Antibody replacements against a Bradyrhizobium DUF6894 domain-containing protein

Target, DUF6894 domain-containing protein from Bradyrhizobium: MQTFYFDRKDGVPIRDRIGKQFSSDAEAIEYSKTLAAHFRKEAPAEPDLAIVVVSESGREIHREPVHPAAIS

Starting Fv, with heavy (HC) and light (LC) chains each numbered sequentially: VH: EVQLVQSGAEVKKPGSSVKVSCKASGGSFKLSVISWVRQAPGQGLEWMGGIDLLNGSTNYAQKFQGRVTITADESTSTAYMELSSLRSEDTAVYYCARRLILKNGEISWGQGTLVTVSS VL: NFMLTQPHSVSESPGKTVTISCTRSSGSITSNAVYWYQQRPGSAPTTVIYRDDERPSGVPDRFSGSIDSSSNSASLTISGLKTEDEADYYCQSFGGDPVKNVFGGGTKLTVL

The predicted pose of the binder on its target:
């Protein structure tokens, strides 16, 4: 189990200081996609918003756009 | 505006089970983390376990592992905590607490549910 | 896994300032957000500080939170003490997962 952080970024990052434990990077990335999908419903007016998955060591693993460009 | 309303007080016999409900209103239920915390008479707050409603993941304090089950029903916006094999030392007020997985991170508390375990 | 240690009790006179400490046993206090709760007798806890130093709406600004990484501790400071501040106070942090809560043992504040 390793702790991952789910920062919110819309130009300026809002850092996650709670974290969540997963056994793999893939599980953490999947969680970010679920979070973005639900957050999309709550924040429709923020086109550049992303969820940034950060490892316990501080390295960015994945960036999930809340409003993906492929919406067309 | 986020409110948590818990089920009423219960009196139970040793060896039985109790299931306490916690109905949430306000904010997105799915974007919630629900924690269950108890307080025995004259004692401090003791974390029992919780559920991340986004993916349904649960975590239980080792002391309660095997005796506690935390679940939720999205259609009624209600979380549940079930504690089995009750003993007299399980007499306590049981609280649910809710944090939204978003900006503010404030935690709201339910009113508490007194569970009395006596013969 | 870590513990949060608080003094069992503190007391101070009305109008004065009190500080309640919350010391983390392992890992850095800065690794996870710290929350503070007030609990009056017979009542549910209420949040007075979240994310180390932020106040919920309706909490007076005489309540403040701080972090001291050199002593590996968080503090709740209450200035201008009032008799209604007499309560139990708990600190809480996270064990690397949003559902894993770690509570301090609680501090009884007497205003006398």
């Amino acid at each position: 189990m390793q702790t991952f952080y789910f920062d919110r970024k819309d130009g300026v990052p809002i850092r996650d200081r709670i974290g969540k434990q997963f056994s793999s990077d893939a599980e953490a990335i999947e969680y970010s996609k679920t979070l973005a999908a639900h957050f999309r419903k709550e924040a429709p007016a923020e086109p550049d918003l992303a969820i940034v998955v950060v490892s316990e060591s501080g390295r960015e693993i994945h960036r999930e756009p809340v409003h993906p460009a492929a919406i067309s | 505006e986020v409110q948590l309303v818990q089920s009423g007080a219960e009196v139970k016999k040793p060896g039985s089970s109790v299931k306490v409900s916690c109905k949430a209103s306000g904010g997105s239920f799915k974007l919630s983390v629900i924690s269950w915390v108890r307080q025995a008479p004259g004692q401090g707050l003791e974390w029992m376990g919780g559920i991340d409603l986004l993916n349904g993941s649960t975590n239980y304090a080792q002391k309660f592992q095997g005796r506690v089950t935390i679940t939720a029903d999205e259609s009624t916006s209600t979380a549940y905590m079930e504690l089995s094999s009750l003993r007299s030392e399980d007499t306590a007020v049981y609280y649910c607490a809710r944090r939204l997985i978003l900006k503010n991170g404030e935690i709201s508390w339910g009113q508490g549910t007194l569970v009395t375990v006596s013969s | 896994n870590f513990m949060l240690t608080q003094p069992h009790s503190v007391s101070e006179s009305p109008g004065k300032t009190v500080t309640i400490s919350c010391t983390r046993s392992s890992g850095s206090i800065t690794s996870n957000a710290v929350y503070w709760y007030q609990q009056r007798p017979g009542s549910a806890p209420t949040t007075v500080i979240y994310r180390d130093d932020e106040r919920p709406s309706g909490v007076p600004d005489r309540f403040s939170g701080s972090i001291d990484s050199s002593s590996n501790s968080a503090s709740l400071t209450i200035s201008g003490l009032k008799t209604e501040d007499e309560a139990d106070y708990y600190c809480q942090s996270f064990g690397g997962d949003p559902v894993k809560n770690v509570f301090g043992g609680g501090t009884k504040l007497t205003v006398l």

All structures and binding effects here were computed, and would need confirming by experiment.

1. In the HC p.Asn55His/LC p.Asn32Trp variant, predicted recognition of the target was poorer than at the start. The CDR-H2 histidine still lay against target Tyr31, while the CDR-L1 tryptophan traded a hydrogen bond to the target's Ile18 backbone for packing on Ile18 and a main-chain bond to Arg17. HC Asp52 lost its hold on target Tyr31, and HC Ser57 its bond to target Lys20, suggesting that one or both larger side chains unsettled CDR-H2.

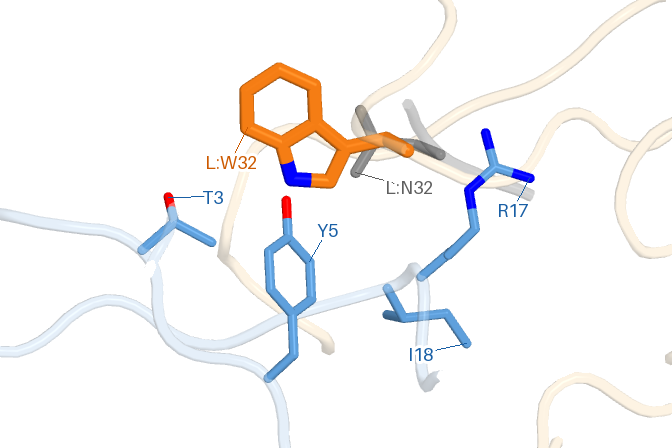
LC p.Asn32Trp, with the old side chain gray, the new one orange, and target Thr3, Tyr5, Arg17 and Ile18 blue. Only one of the repeated predictions is pictured each time, with dashes for its possible hydrogen bonds; the text counts only contacts that most of the models share.

2. The takeaway for LC p.Asn32Asp/LC p.Asp97His was that computed binding deteriorated sharply from the start. LC Asn32 had bonded to the backbone of target Ile18, and LC Asp97 in CDR-L3 had formed a salt bridge with target Lys20 and a hydrogen bond to the Gln21 backbone. The candidate could not be placed reliably, so the fate of those contacts was unknown.

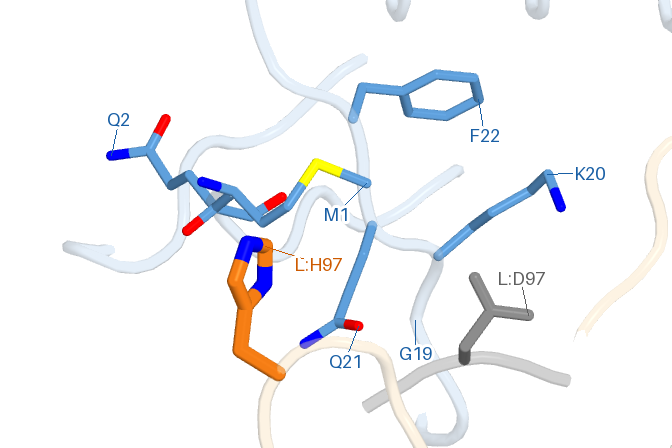
LC p.Asp97His, overlaid on the earlier design's pose, near target Met1, Lys20, Gln21 and Phe22.

3. The LC p.Gly96Lys mutant looked like a step backward in the predictions. This CDR-L3 glycine had only grazed the target, whereas lysine made a main-chain hydrogen bond to target Thr3 and a salt bridge with Glu56. HC Asp52 stopped packing against target Tyr31. Perhaps the loop needed glycine's flexibility or small size more than extra contacts.

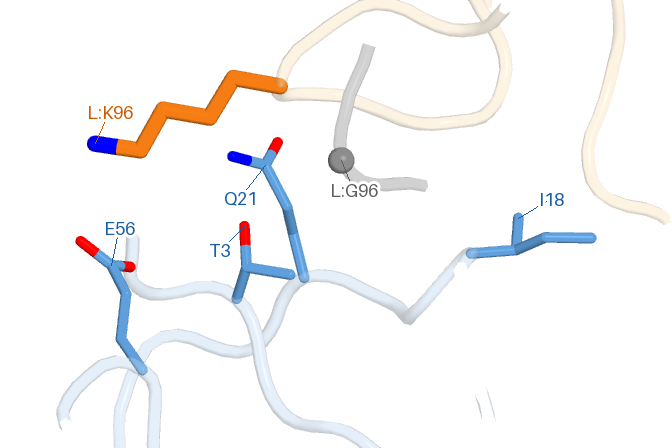
LC p.Gly96Lys with target Thr3, Ile18, Gln21 and Glu56.

4. After HC p.Asp52Ile/HC p.Leu102Phe, the antibody was expected to bind far more loosely than the start. HC Asp52 in CDR-H2 had paired with target Lys20 and hydrogen-bonded to Tyr31, while HC Leu102 in CDR-H3 had rested on target Phe39. Isoleucine can supply neither polar interaction, a plausible cost, but no dependable complex emerged to support that reading.

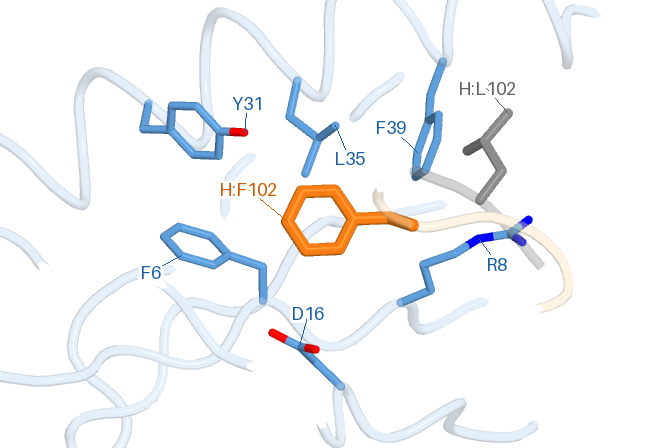
HC p.Leu102Phe near target Phe6, Arg8, Leu35 and Phe39.

5. In the LC p.Gly96Arg variant, modelled recognition was much poorer. Like lysine, arginine bonded through its backbone to target Thr3, but it formed no salt bridge with Glu56. HC Ser28 even gained hydrogen bonding to target Glu42. The contacts did not explain so large a drop, although both basic replacements suggested that a long, positive side chain suited this position badly.

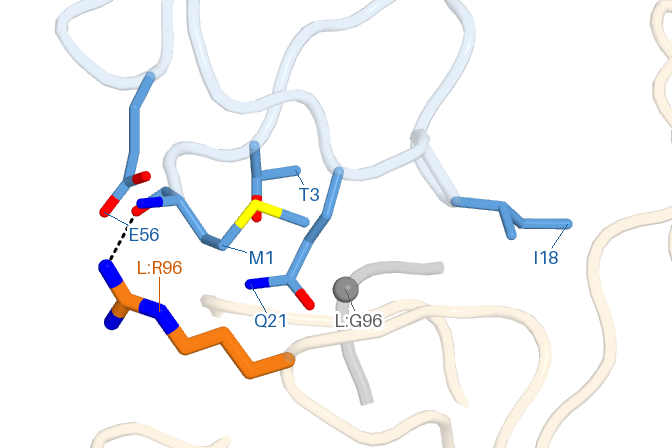
LC p.Gly96Arg with target Met1, Thr3, Ile18, Gln21 and Glu56.

6. For HC p.Leu31Asn/HC p.Leu102Ile, the upshot was a steep fall in predicted binding. HC Leu31 in CDR-H1 had leaned on the target's helical His38 and Glu42, and HC Leu102 on neighbouring Phe39. Making one leucine polar and shifting the other's branch point may have spoiled the fit to that helix, but the new binding arrangement was too uncertain to tell.

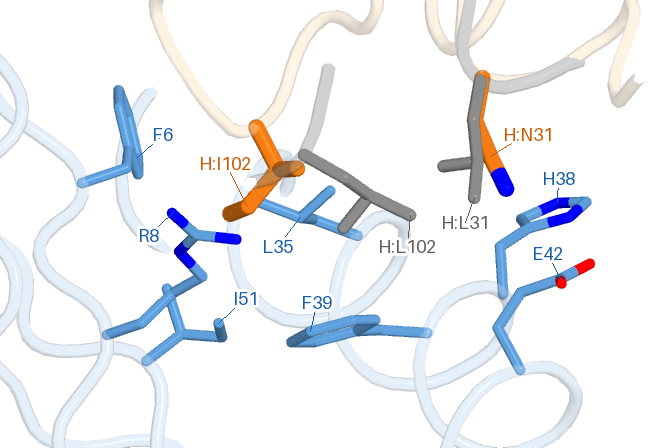
HC p.Leu31Asn/HC p.Leu102Ile, overlaid on the earlier design's pose, near target Leu35, His38, Phe39 and Glu42.

7. Honestly, the HC p.Ser28Arg mutant looked like a wash in the calculations. The CDR-H1 serine had touched target Glu42, and arginine kept that contact while adding a salt bridge. Such a pair may barely repay the cost of shedding water and ordering a long side chain. The start remained the best design so far.

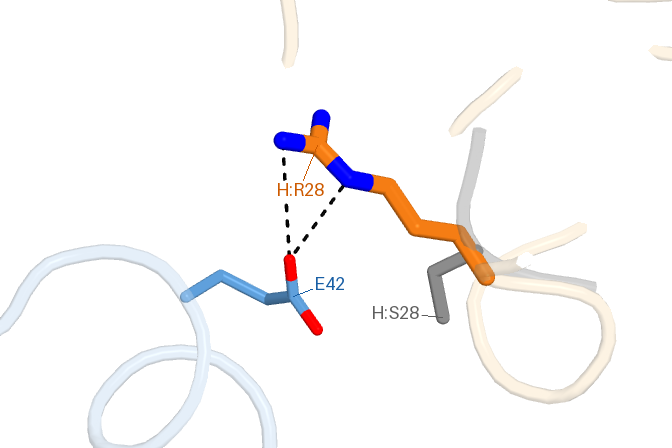
HC p.Ser28Arg beside target Glu42.

8. After HC p.Ser28Gly/LC p.Phe94Tyr, the antibody was predicted to bind more tightly. Glycine largely withdrew from target Glu42, and the CDR-L3 tyrosine covered target Ile18 as phenylalanine had, keeping an aromatic ring against an aliphatic side chain. These contacts offered no clear cause, and neither replacement could take the credit alone. Both were carried forward.

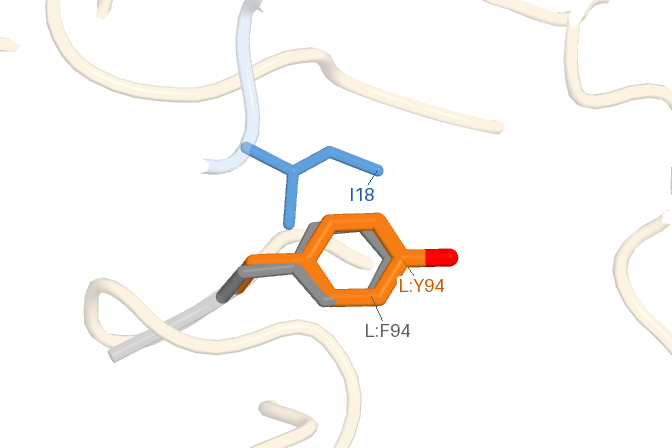
LC p.Phe94Tyr beside target Ile18.

9. In the HC p.Asn55Asp variant, computed recognition was better than in candidate 8. Aspartate preserved asparagine's packing against target Tyr31 and joined HC Asp52 in salt-bridging target Lys20. LC Asp97 gave up its own bridge to that lysine, and HC Leu31 came off target Phe39. Adding a complementary charge with almost no change in shape apparently outweighed those losses, and this became the best design so far.

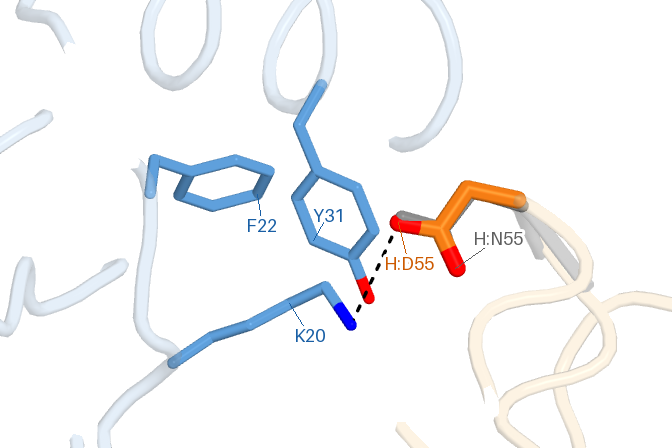
HC p.Asn55Asp with target Lys20, Phe22 and Tyr31.

10. The takeaway for HC p.Gly28Ser/LC p.Asn101Val was that predicted binding improved on candidate 9. The restored serine only brushed target Glu42, like the glycine, and neither residue at LC 101 in CDR-L3 held a steady target contact. Elsewhere, HC Leu31 regained target Phe39, and HC Leu102 reached target Leu35 and Ile51. The benefit may thus have come indirectly, through fuller hydrophobic packing. Both replacements were kept in the new best design so far.

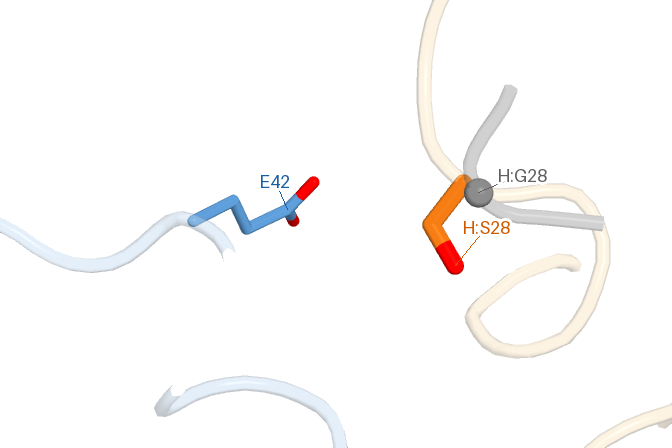
HC p.Gly28Ser beside target Glu42.

11. The HC p.Arg99Phe mutant looked level with candidate 10 in the predictions. Both side chains at this CDR-H3 position lay against target Ile18, suggesting that nonpolar surface mattered more there than charge. Nearby contacts were reshuffled: HC Ile101 moved from target Leu35 to Phe39 and took over the main-chain bond to target Arg8 from HC Leu102. The replacement was not retained.

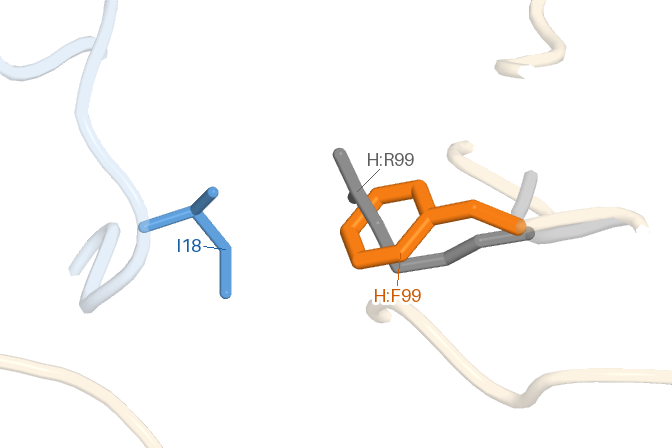
HC p.Arg99Phe beside target Ile18.

12. After HC p.Asp52Tyr/LC p.Tyr94Leu, expected binding was far weaker than for candidate 10. HC Tyr52 preserved the packing and hydrogen bond with target Tyr31 but could not salt-bridge Lys20, while LC Leu94 still met target Ile18. HC Ser57 also let go of target Lys20, HC Asp55 of Tyr31, and HC Arg99 of Ile18. Disruption around the lysine was a likely cause, though losing the LC ring may have contributed.

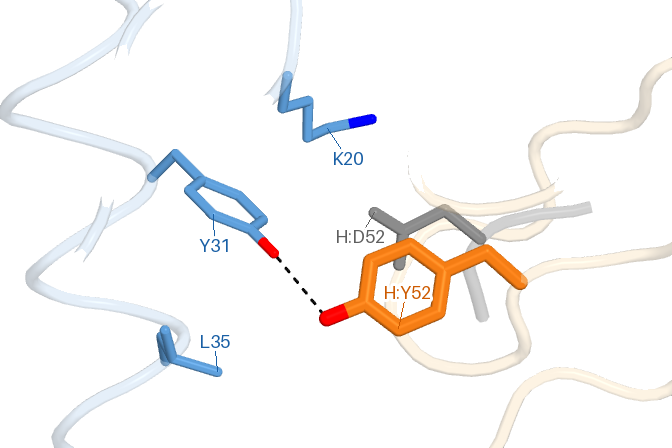
HC p.Asp52Tyr with target Lys20, Tyr31 and Leu35.

13. In the LC p.Asp97Asn variant, predicted recognition was essentially unchanged. Aspartate had lain against target Lys20 and Gln21 and bonded to the latter's backbone, whereas asparagine merely skimmed Met1 and Gln21. LC Pro98 lost its packing too, but LC Val99 picked up target Gln21. The charge was probably dispensable because it no longer bridged target Lys20 in this background. Candidate 10 stayed in place.

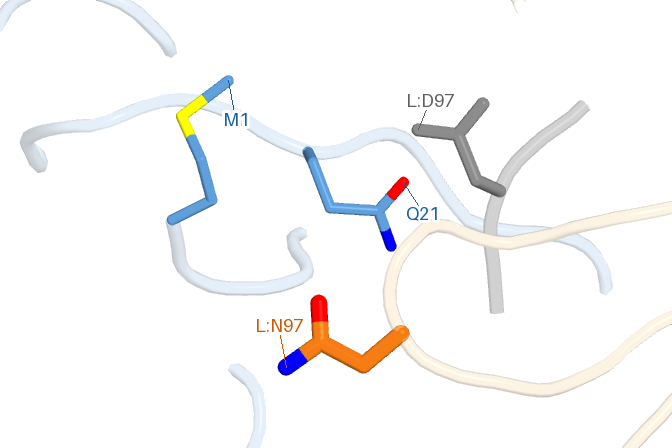
LC p.Asp97Asn, with the old binder overlaid on the new pose, near target Met1 and Gln21.

14. For LC p.Asp52Arg/LC p.Gly96Asp, the upshot was that modelled binding deteriorated. LC Asp52 in CDR-L2 had formed a salt bridge with target Arg17; arginine put a like charge there, and LC Thr30 and LC Asn32 lost their main-chain bonds to that residue. At LC 96, the backbone bond switched from target Thr3 to Gln21. Repulsion was a natural explanation, but removing this glycine had already proved costly by itself.

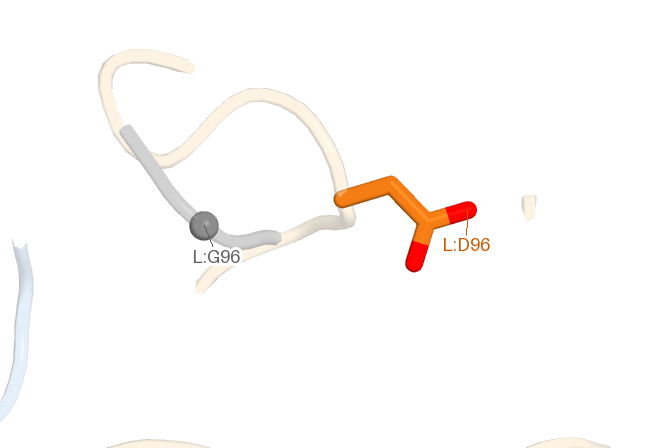
LC p.Gly96Asp, with the old binder overlaid on the new pose and no target residue near enough to draw.

15. The HC p.Glu106Leu/LC p.Ala33Gly mutant looked no better or worse in the calculations. HC 106 in CDR-H3 had no lasting target contact either way. In CDR-L1, glycine surrendered alanine's packing and backbone pairing with target Arg17, while LC Asn32 switched to bonding that arginine's backbone and LC Val99 reached target Ile18. Those adjustments may have compensated. Neither replacement was kept.

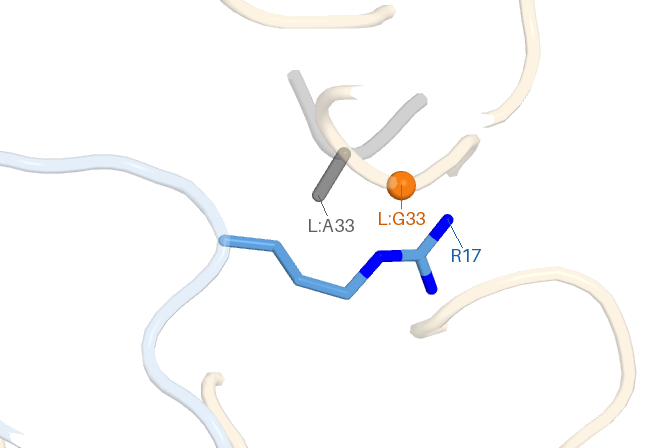
LC p.Ala33Gly beside target Arg17.

16. After HC p.Leu102Phe/LC p.Asp97Ser, the antibody was expected to bind much as candidate 10 did. Phenylalanine retained leucine's contacts with target Leu35, Phe39 and Ile51, and exchanged the main-chain bond to Arg8 for packing against Asp7 and Arg8. Serine hydrogen-bonded to target Gln21 but left Lys20. The pair was not adopted, though tolerance of the ring here pointed toward HC p.Asp52Ile as the larger problem in candidate 4.

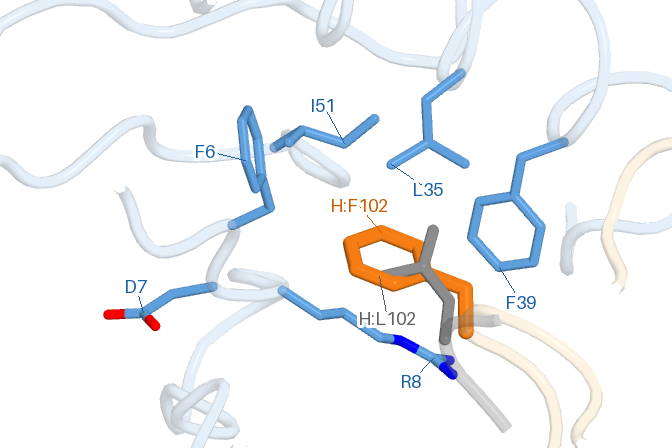
HC p.Leu102Phe with target Phe6, Asp7, Arg8, Leu35, Phe39 and Ile51.

17. In the HC p.Leu31Gln/HC p.Asp52Lys variant, computed recognition was far poorer than in the best design so far. HC Leu31 had covered target His38 and Phe39, and HC Asp52 had held target Lys20 and Tyr31. No trustworthy complex was obtained, so repulsion between the lysines and a poorer fit of glutamine against the helix remained inferences.

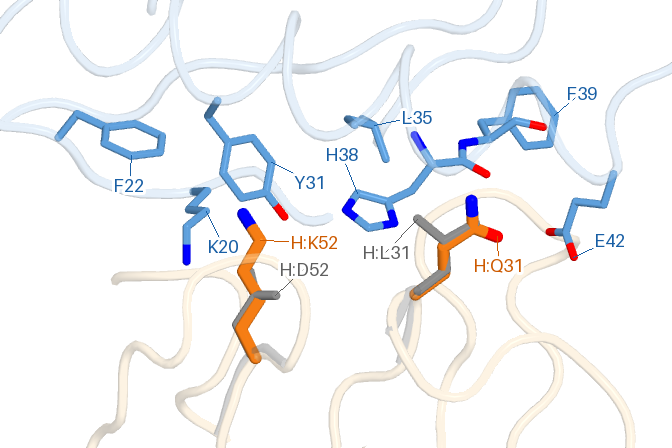
HC p.Leu31Gln/HC p.Asp52Lys, overlaid on the earlier design's pose, near target Lys20, Tyr31, His38 and Phe39.

Candidate 10 was the best overall, with a confidently modelled interface and far better predicted binding than the start. Since HC 28 had returned to serine, it differed only by HC p.Asn55Asp/LC p.Phe94Tyr/LC p.Asn101Val.

Final design: VH: EVQLVQSGAEVKKPGSSVKVSCKASGGSFKLSVISWVRQAPGQGLEWMGGIDLLDGSTNYAQKFQGRVTITADESTSTAYMELSSLRSEDTAVYYCARRLILKNGEISWGQGTLVTVSS VL: NFMLTQPHSVSESPGKTVTISCTRSSGSITSNAVYWYQQRPGSAPTTVIYRDDERPSGVPDRFSGSIDSSSNSASLTISGLKTEDEADYYCQSYGGDPVKVVFGGGTKLTVL

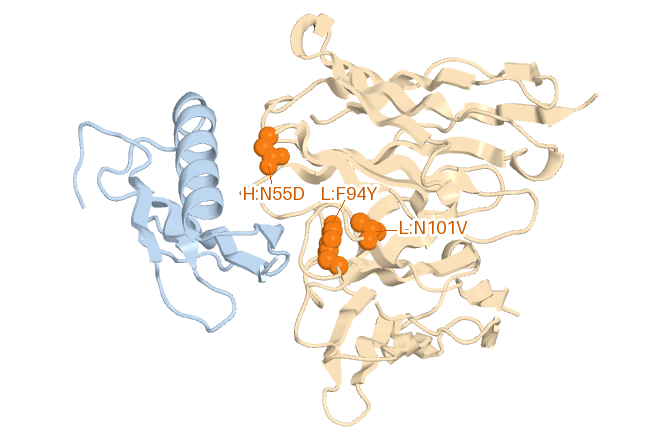
The whole final complex, with the target pale blue, the binder pale orange and side chains that differ from the start as orange spheres.

The predictions favored short acidic side chains facing the target's basic residues: HC Asp52 and HC Asp55 at Lys20, supported by HC Ser57, and LC Asp52 at Arg17, alongside the CDR-L1 backbone. Of these, only HC Asp55 was tested alone. They also favored nonpolar cover for the target helix from Tyr31 to Phe39, supplied by leucines at HC 31, 54 and 102, with phenylalanine tolerated at the last. Target Ile18 was covered by LC Tyr94, LC Pro98 and either arginine or phenylalanine at HC 99. LC Tyr94 and LC Val101 each accompanied a gain, though only as part of a pair, while HC 28 and, once HC Asp55 was present, LC 97 allowed some variety.

The predictions argued against long basic side chains in place of LC Gly96. On the less direct evidence of paired replacements, they also argued against removing the acid at HC 52, making HC 31 polar, or setting a positive charge opposite target Arg17 or Lys20.